# Side-chain replacements in a minibinder for a Dreissena polymorpha cystatin domain-containing protein

The target is a cystatin domain-containing protein from Dreissena polymorpha.

Target sequence: MAAISCKILALTALVTMVQASSLSSFTLGGKEPMDSNDLEVDEIANFAANDIGSEYSVESVLKAQKQLVNGINYFLTIRISKSESIQARTCDVLVFNPPGTESYSLTSFSCY

Starting binder sequence: NDAGLSVEEKRARLTPLMRARLEEAGRQNPLVDPEFREEVLASFLEKLTEEFLKGRSIEALHGVFKGFLKREIRRKAQ

Folding the sequences together gives this model.
């Protein structure tokens, strides 16, 4: 496959094993979906909500992706609310796990 | 600190912490009855893979359980 021996795809011969039409989704650093039942998703979501504000709890996770970089980026869409409130906000969050650590940092978030 | 603990030992140390937290929640919230507590514990344990246990301290695992329980209580109240 040639792939593909030629990175350039100028290359784009997809005849090869390729997979050319999806190269971006198969390259190192592509975003991969996470299983919504995975406790890792719960862990990241709870971290993000608490870092946004200690009064927030996660109601649900609508979307979760991870991206291998030098470390791991987590892209989540979460619904969060203040204690016992039914009024929830939806937030997109980016959380980073530096390589070789159990620590997280909230790189950015946007609630709407 | 739990450097060097096996997966089996992490499970053994985590289980009583989870049960204690469930009993505490039951004292404070009538929705958290004994059947609910066992269901939550069983559900969490089914998700608790060896890989997840290996990569985390007991403190981190207990924190994940607290968040899981909080969401389960919220779901039952609705």
């Amino acid at each position: 496959m040639a792939a593909i021996s030629c990175k350039i795809l100028a290359l784009t011969a997809l005849v090869t094993m390729v997979q050319a039409s999806s190269l971006s989704s198969f390259t190192l650093g592509g975003k991969e979906p996470m299983d919504s039942n995975d406790l890792e998703v719960d862990e990241i979501a709870n971290f993000a909500a608490n870092d946004i504000g200690s009064e927030y709890s996660v109601e649900s996770v609508l979307k979760a992706q991870k991206q291998l970089v030098n470390g791991i980026n987590y892209f989540l869409t979460i619904r969060i609310s203040k204690s016992e409130s039914i009024q929830a906000r939806t937030c997109d969050v980016l959380v980073f796990n530096p390589p070789g650590t159990e620590s997280y940092s909230l790189t950015s978030f946007s609630c709407y | 600190n739990d450097a060097g603990l096996s997966v089996e030992e992490k499970r053994a140390r985590l289980t009583p912490l989870m049960r204690a937290r469930l009993e505490e929640a039951g004292r404070q919230n009538p929705l958290v009855d004994p059947e609910f507590r066992e269901e939550v514990l069983a559900s969490f344990l089914e998700k608790l893979t060896e890989e997840f246990l290996k990569g985390r301290s007991i403190e981190a695992l207990h924190g994940v359980f607290k968040g899981f329980l909080k969401r389960e209580i919220r779901r039952k109240a609705q």

All structures and effects described here are computed, not measured, and may not reflect real binding.

## 1. F52L

Q: Does F52L in the binder favour or disfavour predicted binding?

A: It strongly disfavours it. In the starting design, our first reference, F52 in helix 3 rests against target L39 and E40. With leucine, the model cannot place the binder reliably, suggesting that the smaller side chain covers this patch poorly.

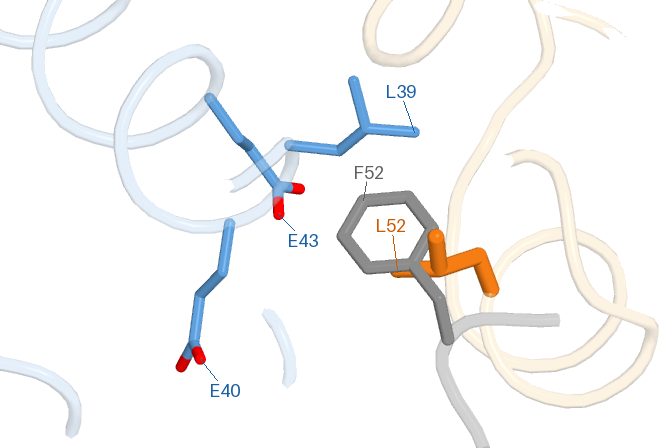
F52L near target L39, E40 and E43, with the old side chain gray, the new one orange and target residues blue. Throughout, dashed lines are the polar contacts of just the one model drawn; the text counts only contacts that most of the models share.

## 2. R71A

Q: What's the predicted binding outcome of R71A?

A: A large reduction. R71, in binder helix 4, forms a salt bridge with target D42 and lies against D42 and V58. Alanine has neither the charge nor the reach for this, which may be why no dependable pose emerges.

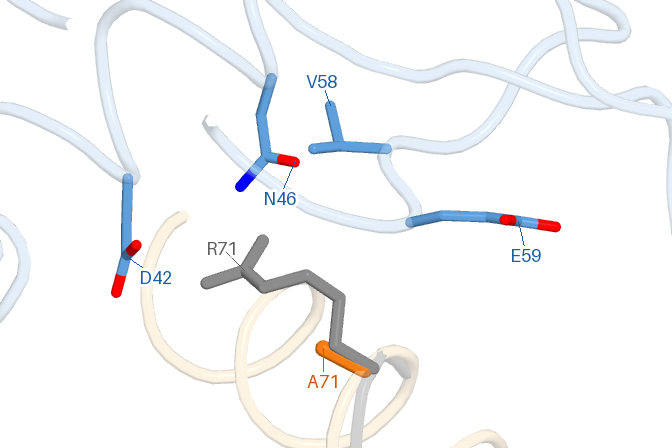
R71A laid onto the earlier pose, with target D42, N46, V58 and E59.

## 3. F52W

Q: Is predicted binding preserved, improved, or reduced following F52W?

A: Improved, and this variant becomes the reference. The larger ring keeps target L39 and E40 and also reaches E43.

The pose shifts too, so the gain may not be purely local. Binder F68 meets target L39, and K70 gains a hydrogen bond to the V58 backbone and a salt bridge with E59. Meanwhile, binder R74 gives up its E59 salt bridge and packing, and R71 leaves V58.

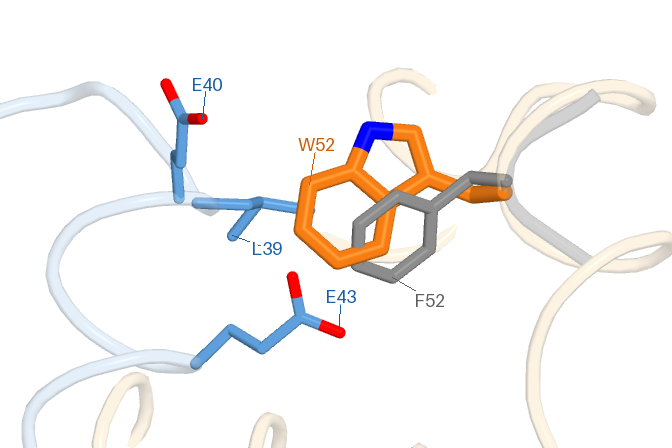
F52W with the old binder laid onto the new pose, beside target L39, E40 and E43.

## 4. K70N

Q: Is K70N expected to compromise binding?

A: Yes, severely. From binder helix 4, K70 hydrogen-bonds to target S57 and the V58 backbone and pairs with E59. Asparagine is shorter and neutral, probably unable to maintain that network, and the binder's placement becomes uncertain.

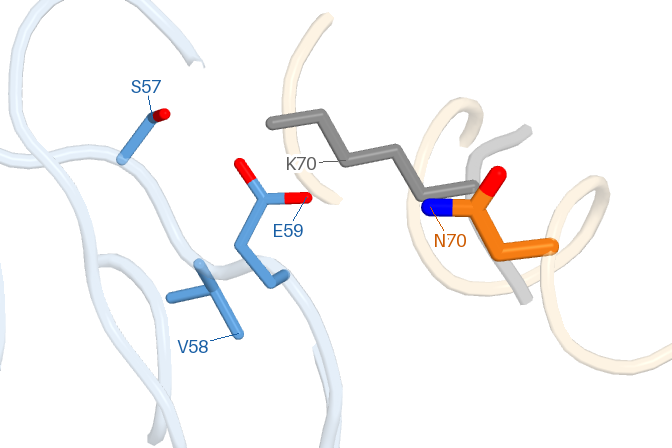
K70N beside target S57, V58 and E59.

## 5. G67V

Q: Does G67V favour or disfavour binding in the model?

A: It favours binding and joins W52 in the reference. G67 in binder helix 4 only grazes target D42, whereas valine sits against D42 and V58, plausibly filling an empty space. The gain comes even though binder W52 loses its steady target contacts and binder E51 approaches the like-charged target D38.

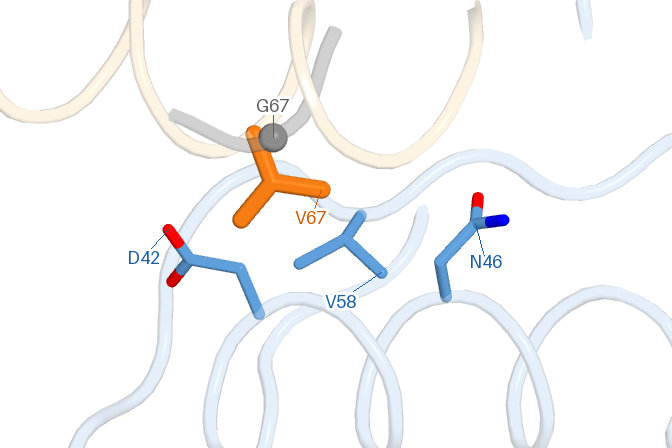
G67V among target D42, N46 and V58.

## 6. V67D

Q: What does V67D do to predicted binding?

A: It reduces it sharply, leaving no reliable pose. The replacement puts a carboxylate where the binder's valine meets target D42 and V58. Repulsion from D42 and the cost of burying a charge are likely reasons.

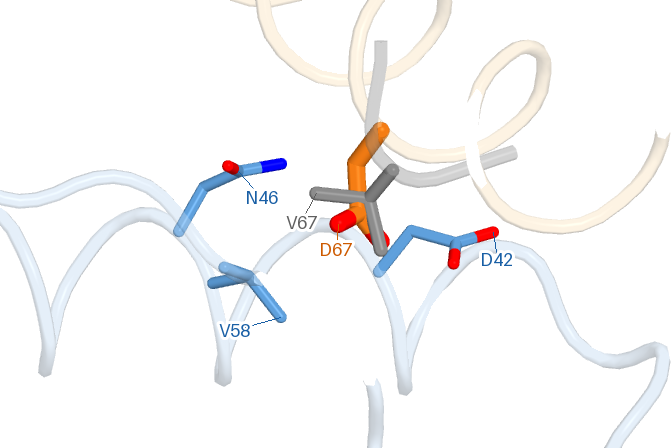
V67D among target D42, N46 and V58.

## 7. R71Y

Q: Following R71Y, is modelled binding preserved, improved, or reduced?

A: Greatly reduced, with no convincing placement of the binder. Tyrosine offers bulk but cannot reproduce R71's salt bridge with target D42. Together with the alanine result, this suggests that the positive charge matters here.

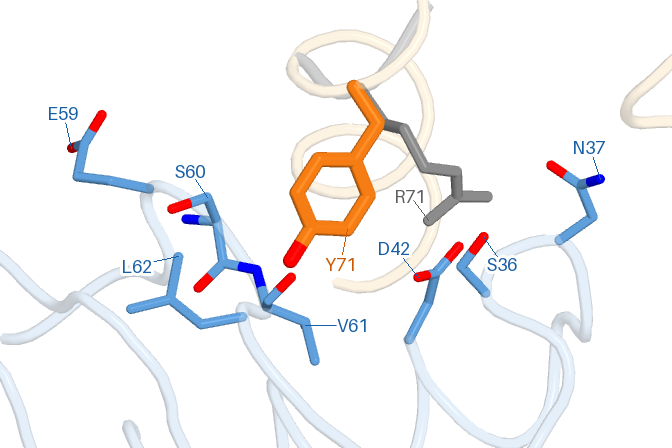
R71Y laid onto the earlier pose, with target residues including D42, S36, N37 and E59.

## 8. W52Y

Q: Does W52Y compromise predicted binding?

A: No, it strengthens it, and the reference now carries Y52 and V67. While W52 had lost its steady hold on the target, tyrosine rests on L39 and hydrogen-bonds to E43. A ring tipped with a hydroxyl seems well suited to these greasy and acidic neighbours.

Elsewhere, binder R56 settles against target E43, R75 bonds to S36, and E51 is no longer close to D38. Binder K70 loses its bond to the V58 backbone.

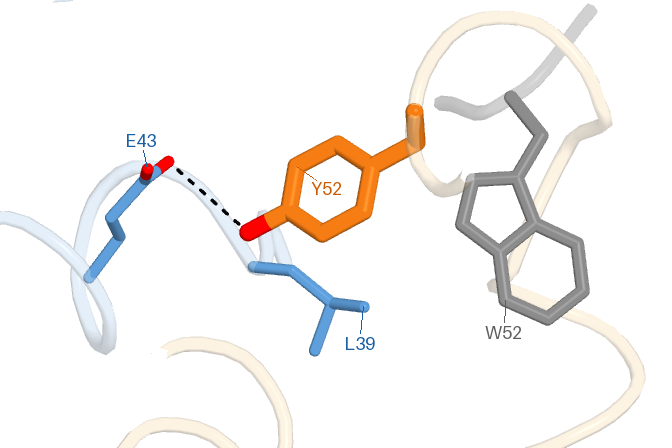
W52Y beside target L39 and E43.

## 9. R75K

Q: Is R75K predicted to favour or disfavour binding?

A: It does neither, so the reference keeps R75. This arginine in binder helix 4 hydrogen-bonds to S36 and N37 in a target loop. Lysine retains only N37, suggesting that the S36 bond is dispensable.

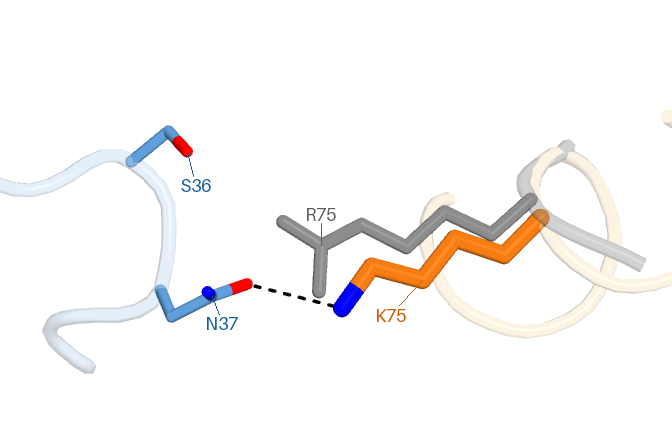
R75K beside target S36 and N37.

## 10. R56L

Q: What's the expected binding outcome of R56L?

A: A steep reduction. R56, in a binder loop, lies along target E43 and forms a salt bridge with it. Leucine keeps the packing but loses the charge pairing, the probable cause.

Binder Y52 also trades its hydrogen bond to target E43 for one to the E40 backbone, and V64 exchanges contact with L39 for D42.

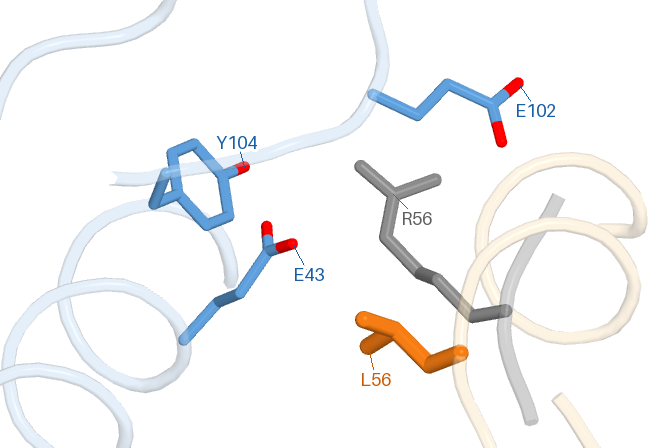
R56L near target E43, E102 and Y104.

## 11. Y52E

Q: Does Y52E preserve, improve, or reduce predicted binding?

A: It reduces it greatly. Glutamate hardly reaches target L39 and loses tyrosine's hydrogen bond to E43, while binder R75 lets go of S36. A negative side chain is probably unwelcome so near the acidic E43.

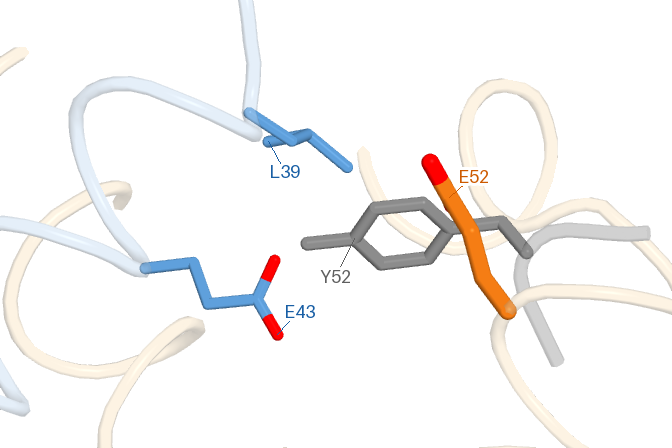
Y52E beside target L39 and E43.

## 12. R74N

Q: Does the model suggest that R74N compromises binding?

A: No, binding stays about level, and the reference is unchanged. R74 in binder helix 4 now hydrogen-bonds to the backbone of target E59, and asparagine does the same, so charge seems unnecessary here. Binder R75 again loses target S36, with no evident penalty.

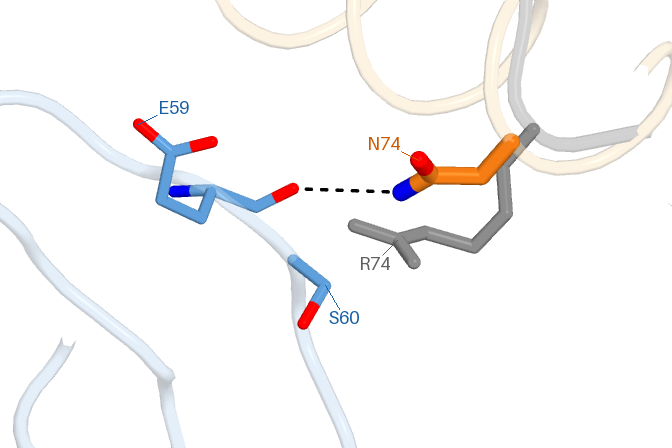
R74N beside target E59 and S60.

## 13. Y52K

Q: Does Y52K favour or disfavour computed binding?

A: Neither, and Y52 stays. Lysine gives up the packing on target L39 and replaces the hydrogen bond to E43 with a salt bridge. Binder R56 stops packing on E43, and binder E51 nears the like-charged target E102. The new charge pair may offset these costs, so a ring is apparently not the only option.

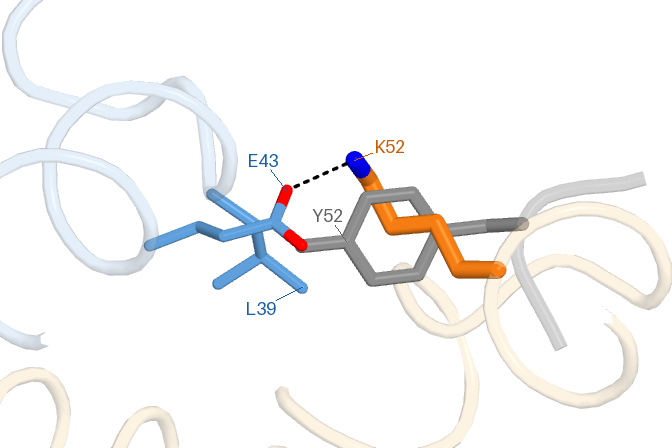
Y52K beside target L39 and E43.

## 14. G63Q

Q: What's the modelled outcome of G63Q for binding?

A: A large reduction. At this position in binder helix 4, glycine and glutamine alike only brush target N46. Binder K70 gains hydrogen bonds to target S57 and the V58 backbone, while V64 loses L39. The longer side chain may disturb how the helix sits, but the contacts do not clearly explain the drop.

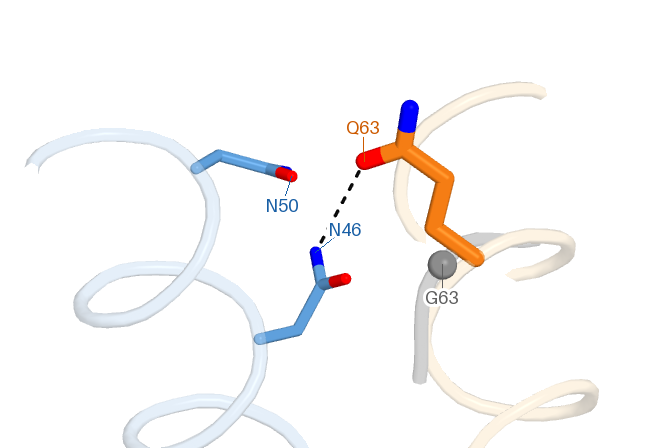
G63Q near target N46 and N50.

## 15. V64F

Q: Is binding expected to be preserved, improved, or reduced after V64F?

A: Heavily reduced. V64 in binder helix 4 nestles against target L39 and E43. With phenylalanine the model settles on no trustworthy pose, probably because the ring is too large for the space.

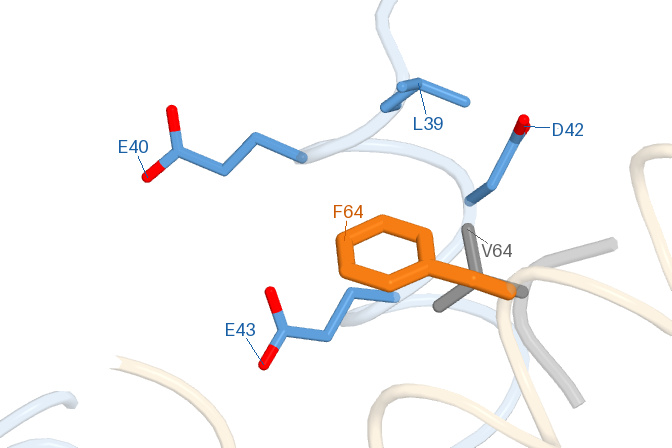
V64F among target L39, E40, D42 and E43.

## 16. R56Y

Q: Is R56Y predicted to compromise binding?

A: Yes, badly. Tyrosine still lies against target E43 and hydrogen-bonds to E43 and Y104, while binder K70 regains the V58 backbone. As with leucine, however, the E43 salt bridge is gone, and neutral contacts seem unable to make up for it.

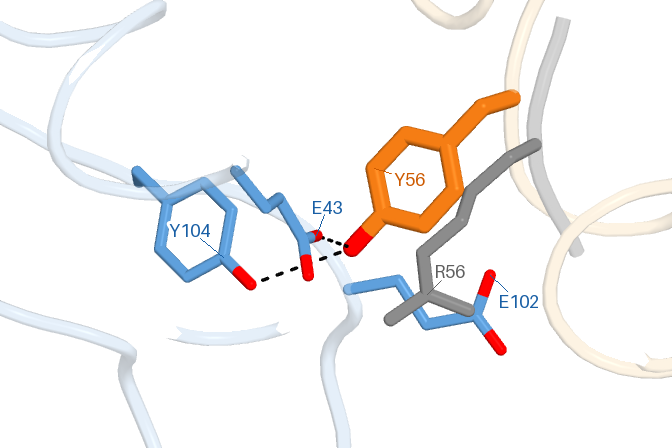
R56Y near target E43, E102 and Y104.

## 17. L48F

Q: Does L48F favour or disfavour binding in the prediction?

A: It strongly disfavours it. L48, in a binder loop, makes only glancing contact with target L39. Phenylalanine presses against L39, but binder Y52 loses its own contact there and R75 loses S36. The new ring may simply crowd out a better-placed one.

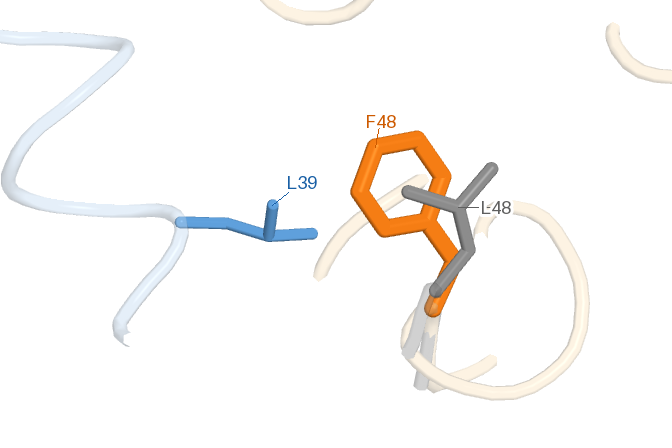
L48F beside target L39.

## What this target wants from a binder

The best design is the reference from variant 8, which carries F52Y/G67V. It is predicted to bind far better than the starting design, with a confidently modelled interface.

Final binder sequence: NDAGLSVEEKRARLTPLMRARLEEAGRQNPLVDPEFREEVLASFLEKLTEEYLKGRSIEALHGVFKVFLKREIRRKAQ

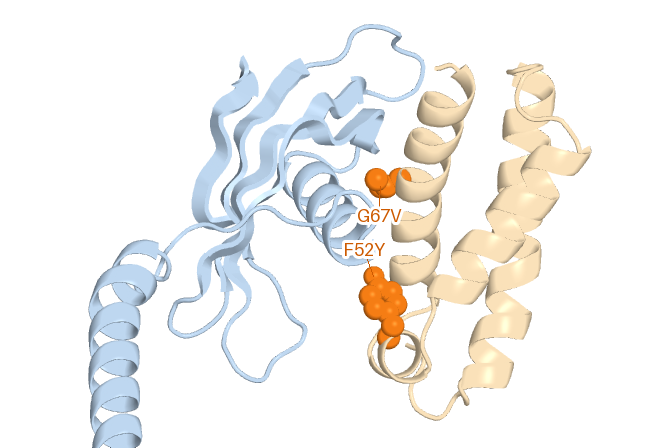
The final complex, with the target pale blue, the binder pale orange and side chains that differ from the start as orange spheres.

The predictions favour a snug cover over target L39, supplied by binder F44, K47, Y52, V64 and F68, together with positive charges facing the target's acids. Binder R56 pairs with E43, R71 with D42 and K70 with E59, and every neutral replacement tried at these positions fares far worse.

At binder position 52, the model favours tyrosine, which engages both target L39 and E43, or about equally lysine, which pairs with E43. Position 67 suits a compact nonpolar side chain, with valine lying against target D42, N46 and V58. Binder positions 74 and 75 are more forgiving, accepting asparagine and lysine respectively, each of which keeps a hydrogen bond.

The predictions argue against acidic side chains at binder positions 52 and 67, leucine in place of phenylalanine at 52, and added bulk at 48, 63 or 64.